Mutations in a minibinder designed against a gamma-glutamylcyclotransferase family protein

The binder covers a largely helical surface of its target, a gamma-glutamylcyclotransferase family protein from Alphaproteobacteria. This surface runs from a glycine-rich helix end and loop, along a neighbouring helix, to a pocket lined with tyrosines. All structures and outcomes here come from computational prediction, and none has been tested by experiment.

Target sequence: MLPDGWVWYFAYGSNMNPARLFEQRLGGAGVGHGPRIAGRLMDWALCFNVIASSTPGGGYANITRQAGASTPGTLNAMPPEGLGVLDHYEGVASGHYQREAVMVAAASGPVPAMTYIACRHLAEGLRPTEDYRAHLLAGADLLPAAHLDWLRALPCLSPG

Starting binder sequence: SIMRKLLEVRSDDELRRFAEEEGISEDQLAVIVLVLLNIARYGDSEGQKRRAADALRRIRDVAFGGDPEAFEAFLAAAKEEWEKQPIVP

Predicted complex (target, then binder):
């Protein structure tokens, strides 16, 4: 149960790392946060198809609609200004990612949440860097073991 | 939280008292004003947009002496520094 005006934010990429999301990004703008819980987004598949402009061959996390797939991640409670912070870091003003309203499965049942998807600057054959994947692995306290195994097995670009 | 208080402040005197209680660094102020600009333009409601625009005006008045050139130079430097960073979602 969230305070009035608060929202759930669903993270499937680097913001599953609570130090990155709560301390560096929200905290860097002086924005608070609430609980962080496990969630699973049904009928969306995780991929790394967003071109990392500063890293040749590098890809950032994205999700695409795919019936029967699901994407594990974290649900993060935050005040409404928290989405303003996330819009800044997701490059919404420059069209890199955009908000997407979703229904996320949680232990308490499905909840409405906001997430971010990219529809531009996409390519096949990209790989996350090991440093970028480490942010996703920092969600380990809330991610299913099979998802962690899959993340650990991903082909990654060497540390640069 | 700092951002919520900035969005709720209703006068320059209230902001000045809050700023004396908080140690907001220049680096943190740079992030805050960029986020407020984003909320003022793309916020979820007209009320949220208005509160962000008001917060920016009060920051200019309190932290920059109401000097529009000093405030715009700070914003330009903050944007330039931000744009050097790759967007890492």
């Amino acid at each position: 149960m969230l305070p009035d005006g608060w929202v759930w934010y669903f993270a499937y990429g680097s913001n599953m790392n609570p130090a990155r999301l709560f301390e560096q990004r929200l905290g860097g703008a002086g924005v608070g946060h609430g609980p962080r819980i496990a969630g699973r987004l049904m009928d969306w598949a995780l991929c790394f198809n967003v071109i990392a402009s500063s890293t040749p061959g590098g890809g950032y996390a994205n999700i695409t609609r795919q019936a029967g797939a699901s994407t594990p991640g974290t649900l993060n409670a935050m005040p409404p200004e928290g989405l303003g912070v996330l819009d800044h870091y997701e490059g919404v003003a420059s069209g890199h990612y955009q908000r997407e309203a979703v229904m996320v499965a949680a232990a308490s049942g499905p909840v409405p949440a906001m997430t971010y998807i990219a529809c531009r600057h996409l390519a096949e054959g990209l790989r996350p860097t090991e440093d970028y994947r480490a942010h996703l692995l920092a969600g380990a306290d809330l991610l299913p073991a099979a998802h962690l195994d899959w993340l650990r097995a991903l082909p990654c670009l060497s540390p640069g | 939280s700092i951002m919520r208080k900035l969005l709720e402040v209703r006068s320059d005197d209230e902001l000045r008292r809050f700023a004396e209680e908080e140690g907001i660094s220049e680096d943190q102020l740079a992030v805050i004003v960029l986020v407020l600009l984003n909320i003022a333009r793309y916020g979820d409601s007209e009320g949220q947009k208005r509160r962000a625009a008001d917060a920016l005006r009060r920051i200019r008045d309190v932290a920059f002496g109401g000097d529009p050139e000093a405030f715009e130079a700070f914003l330009a430097a903050a944007k330039e520094e931000w744009e050097k960073q790759p967007i890492v979602p």

The binder's N-terminus lies against target G30, its third helix follows the target from A29 to A93, and its C-terminal tail reaches target Y60, Y97 and Y132. Binder D44 forms a salt bridge with target R99. Each candidate is made from the running best, initially the starting design, and compared with it. Mutations always refer to the binder.

Candidate 1, I2->L/Q28->M, ranks about level with the running best and is not kept. In the first helix, leucine preserves both the packing and the backbone hydrogen bond of I2 with target G30. In the third, methionine cannot make the hydrogen bond from Q28 to the backbone of target G27 and only grazes the target, while binder V35 gains contact with target G84. The glutamine bond may be dispensable, or its loss may be offset.

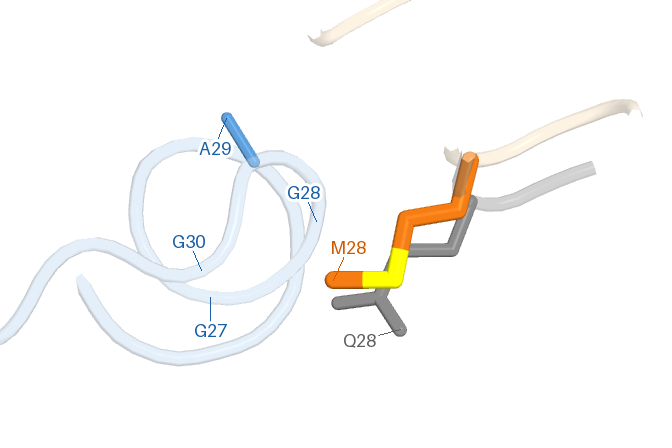
Q28->M beside target G27, G28, A29 and G30, with the old side chain gray, the new one orange and target residues blue, as in all close-ups. Dashes in these pictures mark polar contacts in a single prediction; some don't hold up in repeat predictions, and the text doesn't count them.

Candidate 2, V35->I, is inferior by the score. This residue of the third helix rests on target V85 and H88 before and after, but binder Q28 loses its hydrogen bond to target G27. The extra carbon finds no new partner and may nudge the helix out of place.

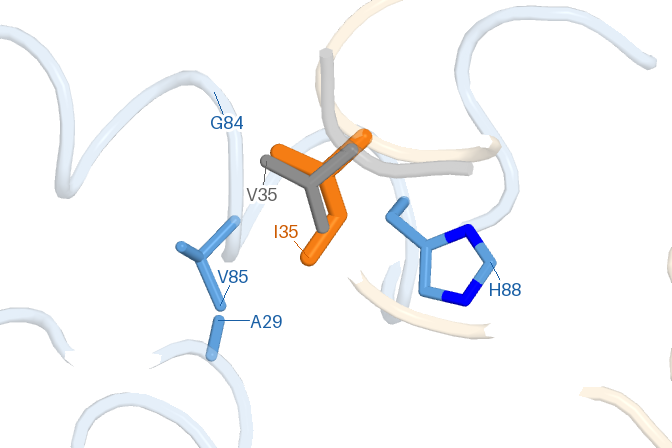
V35->I with target A29, G84, V85 and H88.

With I2->Q, candidate 3 is a poorer predicted binder. Glutamine retains the packing and backbone bond with target G30, although the bond from binder Q28 to target G27 disappears here too. A nonpolar side chain may suit position 2 better, but the local contacts do not show why.

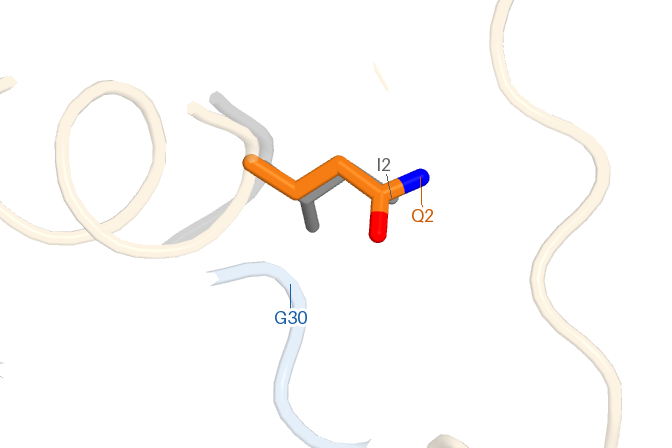
I2->Q next to target G30.

Candidate 4, M3->N/I87->S, ranks far worse, and the model cannot place it reliably. In the running best, M3 in the first helix packs against target A29, V31 and E81, and I87 in the tail against target G91 and H96. Shorter, polar side chains plausibly give up nonpolar packing at both ends of the interface, though the two effects cannot be separated.

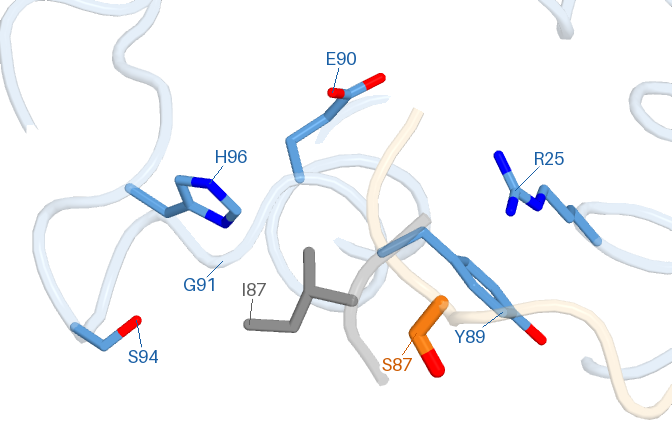
I87->S amid target R25, Y89, E90, G91, S94 and H96.

In candidate 5, L34->I/Q48->N, the modelled interface deteriorates sharply. L34 in the third helix leans on target H88, and Q48 in the fourth just reaches target P80 and E81; neither replacement holds a stable contact. Binder V35 also loses target H88, and a new hydrogen bond to that histidine from binder W82 does not compensate. Isoleucine branches nearer the backbone and asparagine is shorter, so both may lack the necessary reach.

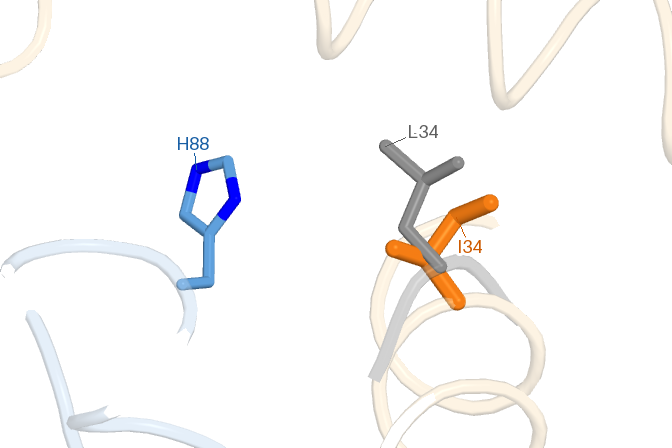
L34->I near target H88.

Candidate 6, V31->D, is expected to reduce affinity greatly, and its binding mode is uncertain. Binder V31, in the third helix, sits on target A29. A carboxylate pressed against that methyl group would shed water without gaining a partner, a likely reason for the result.

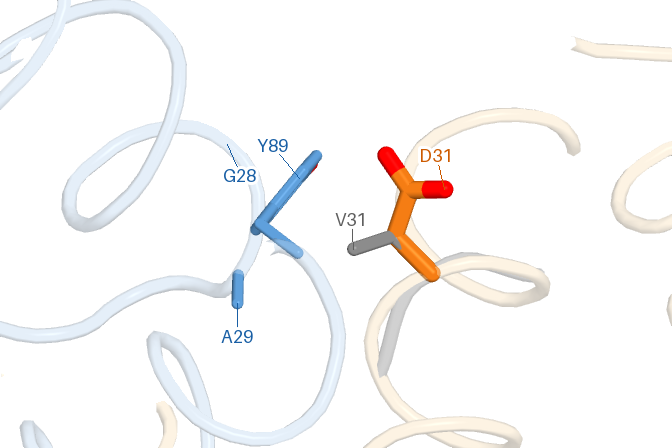
V31->D with target G28, A29 and Y89.

V88->I, in candidate 7, leaves the ranking essentially unchanged and is not adopted. Either tail residue packs against target Y60 and Y132 and hydrogen-bonds through its backbone to target R20 and R25. The site appears to accept an extra carbon without rewarding it.

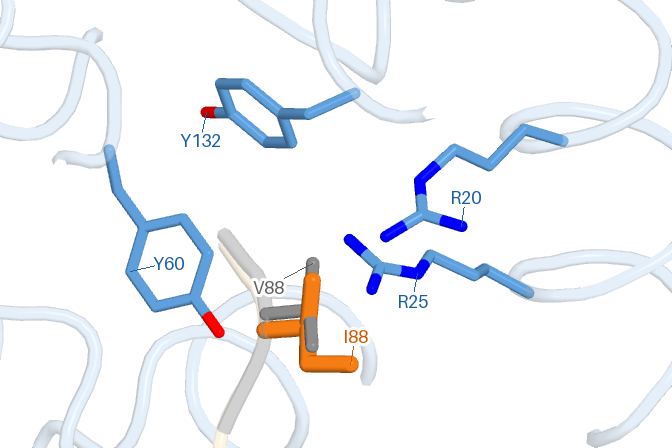
V88->I among target R20, R25, Y60 and Y132.

Candidate 8, W82->Y/I87->Q, ranks worse. W82, in the fifth helix, covers target H88 and Y89, whereas tyrosine packs only on H88 and hydrogen-bonds to its backbone. Glutamine at binder position 87 gives up the packing on target G91 and H96 for glancing contacts, and binder L7 leaves target E81. The added bond seems a poor exchange for the lost packing, but neither mutation is tested alone.

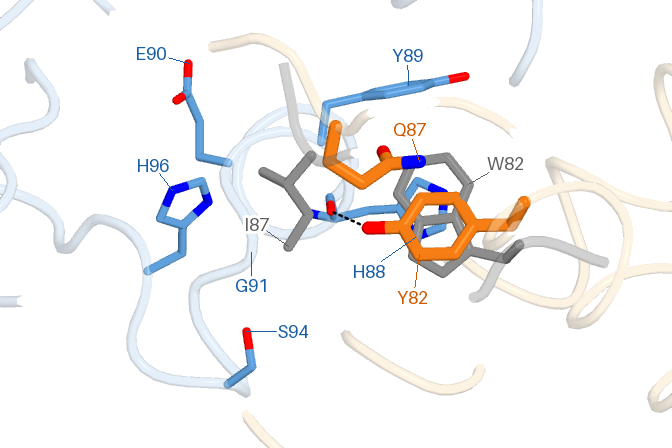
I87->Q and W82->Y with target H88, Y89, E90, G91, S94 and H96.

Candidate 9, P89->N, is far superior by the score and becomes the running best. The terminal proline packs on target Y60 and Y97, with backbone hydrogen bonds to target S14 and Y132. Asparagine keeps those bonds and the Y97 contact, and trades the Y60 contact for packing on target Y12 and E90. Its side chain hydrogen-bonds to target Y12 and the backbone of target A61, and its main chain pairs with that of target S14.

Nearby, binder I87 gains contact with target Y97, while binder V88 loses its bond to target R20. The pocket appears to offer polar partners that proline, with neither a side-chain amide nor a backbone NH, cannot satisfy.

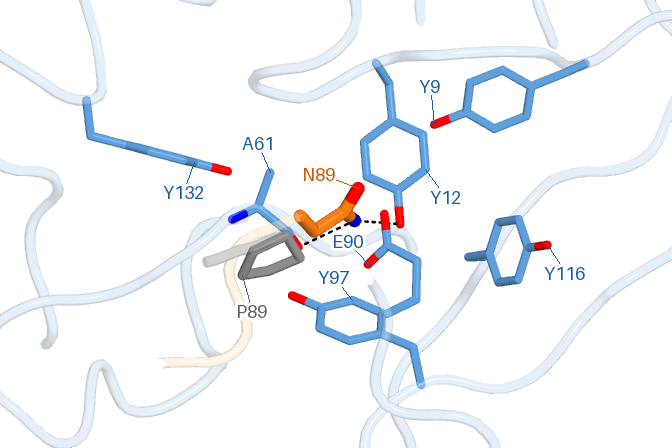
P89->N surrounded by target Y9, Y12, A61, E90, Y97, Y116 and Y132.

Candidate 10, M3->I/R4->M, is a much poorer predicted binder, with no dependable placement on the target. Binder M3 packs on target V31 and E81 and pairs its backbone with target G30, while the adjacent R4 only brushes the target. Isoleucine may fit less well than flexible methionine, or the lost positive charge near target E81 may matter.

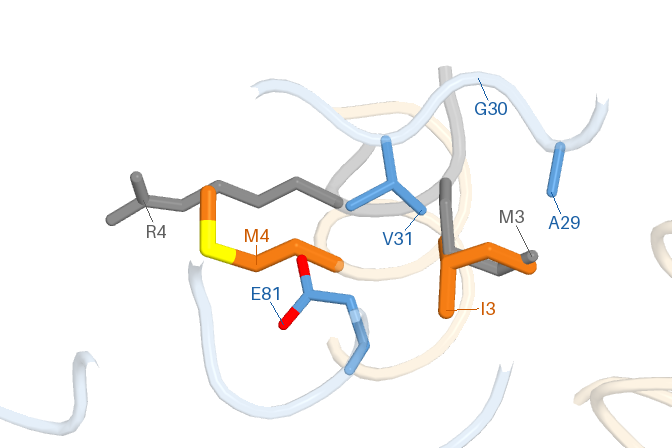
M3->I and R4->M by target A29, G30, V31 and E81.

For candidate 11, L7->F/V31->Y, the ranking is far worse and the modelled arrangement is unreliable. Binder L7, in the first helix, rests on target E81, and binder V31 on target A29. Aromatic rings may be too bulky for these contacts, although either mutation could be responsible.

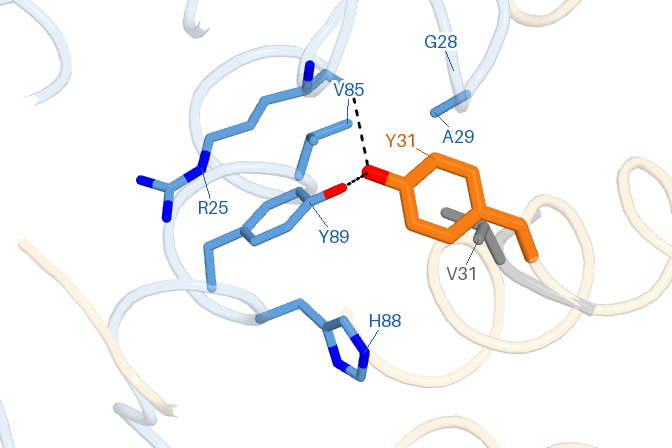
V31->Y with target R25, G28, A29, V85, H88 and Y89.

Candidate 12, Q48->L/W82->F, is expected to enhance affinity and becomes the running best, carrying N89 forward. Leucine packs on target P80, which glutamine hardly reaches. Phenylalanine maintains the tryptophan's contacts with target H88 and Y89, and binder Y42 gains target V92. A nonpolar partner for the proline ring is an attractive explanation, but the gain can only be assigned to the pair.

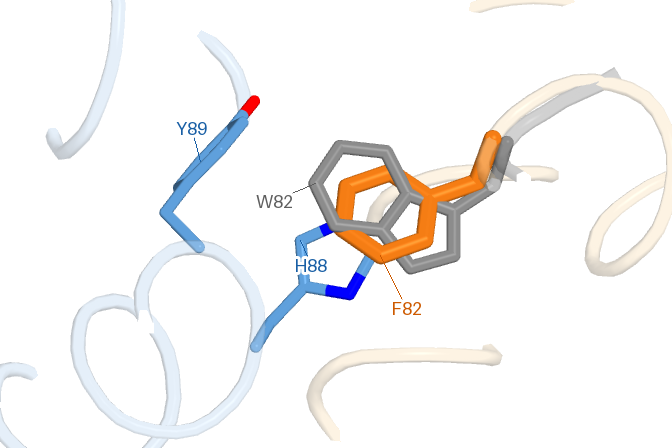
W82->F against target H88 and Y89.

Candidate 13, V31->F, is far inferior by the score. The ring reaches beyond target A29 to G28, H88 and Y89, and binder N38 gains a hydrogen bond to the backbone of target G84. However, binder V35 loses target H88, binder I39 loses target G84, and binder F82 loses target Y89. The ring apparently makes its own contacts by displacing its neighbours. Together with the aspartate and tyrosine variants, this suggests that position 31 should be both small and nonpolar.

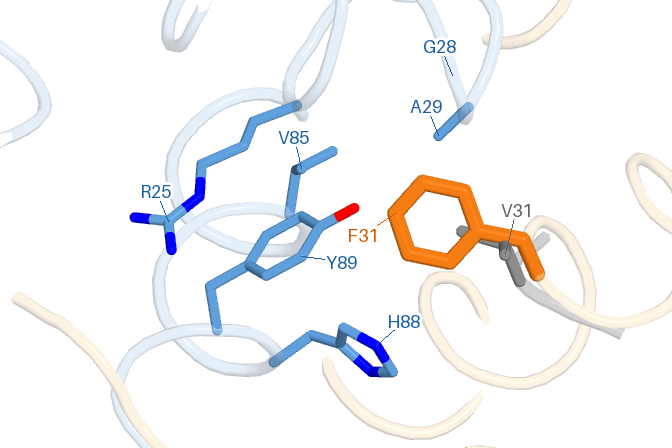
V31->F with target R25, G28, A29, V85, H88 and Y89.

Candidate 14, K79->R, makes no appreciable difference to the score and is not retained. Neither residue at this fifth-helix position holds a lasting contact with the target, and the positive charge is conserved.

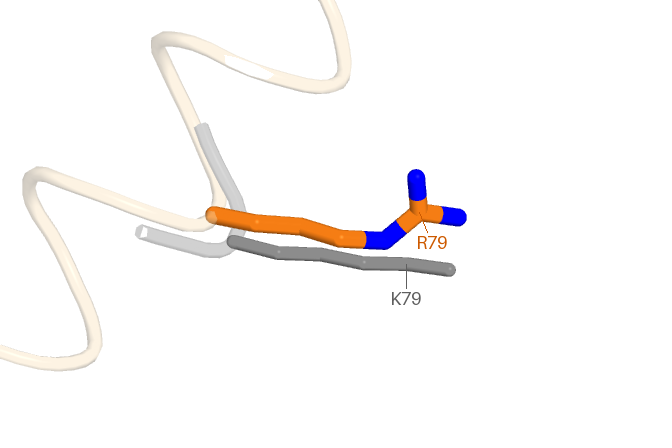
K79->R, with no target residue close enough to be drawn.

Candidate 15 applies V35->I to the present running best and ranks far worse. Valine here packs on target G84, V85 and H88, whereas isoleucine misses G84. Further along the helix, binder N38 loses target D87, and binder Y42 loses target V92 and A93. As in candidate 2, contacts vanish away from the mutation, consistent with a tight site where added bulk shifts the helix.

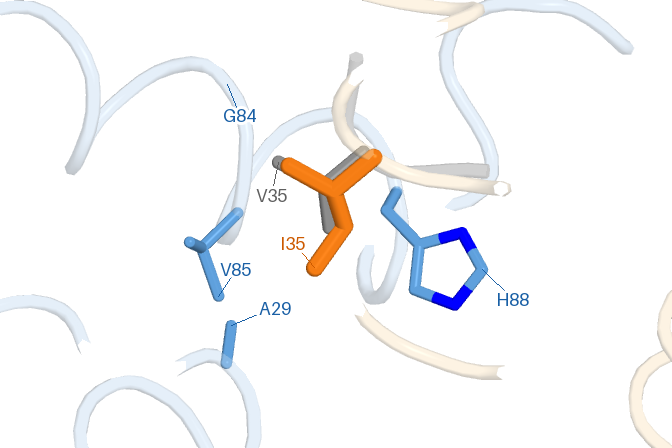
V35->I alongside target A29, G84, V85 and H88.

With V35->I/I87->V, candidate 16, the modelled interface deteriorates markedly. Both residues keep their partners: target G84, V85 and H88 for binder position 35, and target E90, G91, H96 and Y97 for binder position 87. Yet binder N38 again loses target D87, and binder Y42 loses target V92. V35->I alone gives a similarly large decline, so the effect of I87->V remains unclear.

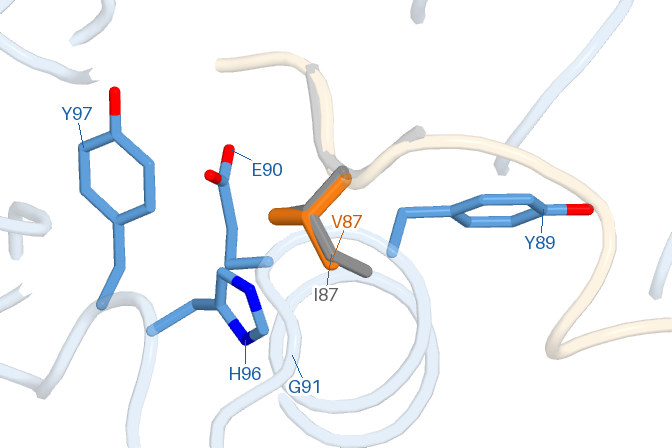
I87->V with target Y89, E90, G91, H96 and Y97.

The overall best is candidate 12, which carries Q48->L/W82->F/P89->N relative to the start. It ranks far better than the starting design, and its interface is predicted with confidence.

Final binder sequence: SIMRKLLEVRSDDELRRFAEEEGISEDQLAVIVLVLLNIARYGDSEGLKRRAADALRRIRDVAFGGDPEAFEAFLAAAKEEFEKQPIVN

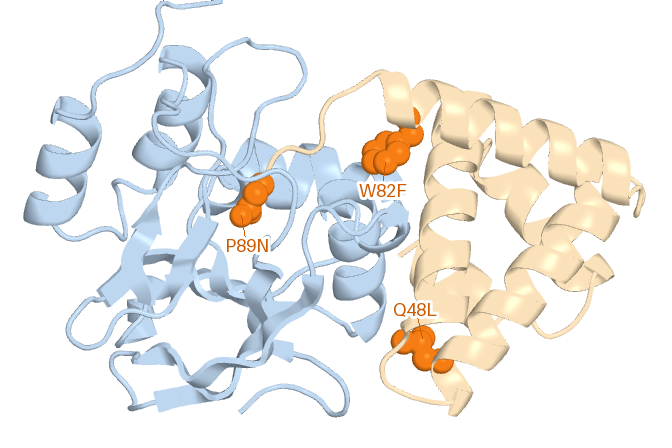
The final complex, with the target pale blue, the binder pale orange and side chains that differ from the start as orange spheres.

The predictions favor a binder that ends in asparagine at position 89, hydrogen-bonding to target Y12, S14, A61 and Y132. Just before it, they favor isoleucine at 87, near target G91 and H96, and accept valine or isoleucine at 88. Along the third helix they favor valine at both 31 and 35, fitted closely against target A29 and G84, V85 and H88 respectively, with L34 also retained on target H88. Leucine at 48 on target P80 and phenylalanine at 82 on target H88 and Y89 are favored as a pair. The best design also keeps the N-terminal backbone bonds to target G30, the packing of binder M3 and L7 on target E81, and the untested salt bridge from binder D44 to target R99.

The predictions argue most clearly against charge or aromatic bulk at binder position 31, isoleucine at 35 and glutamine at 2. Polar replacements at 3 and 87 also fare poorly, although that evidence comes only from paired mutations.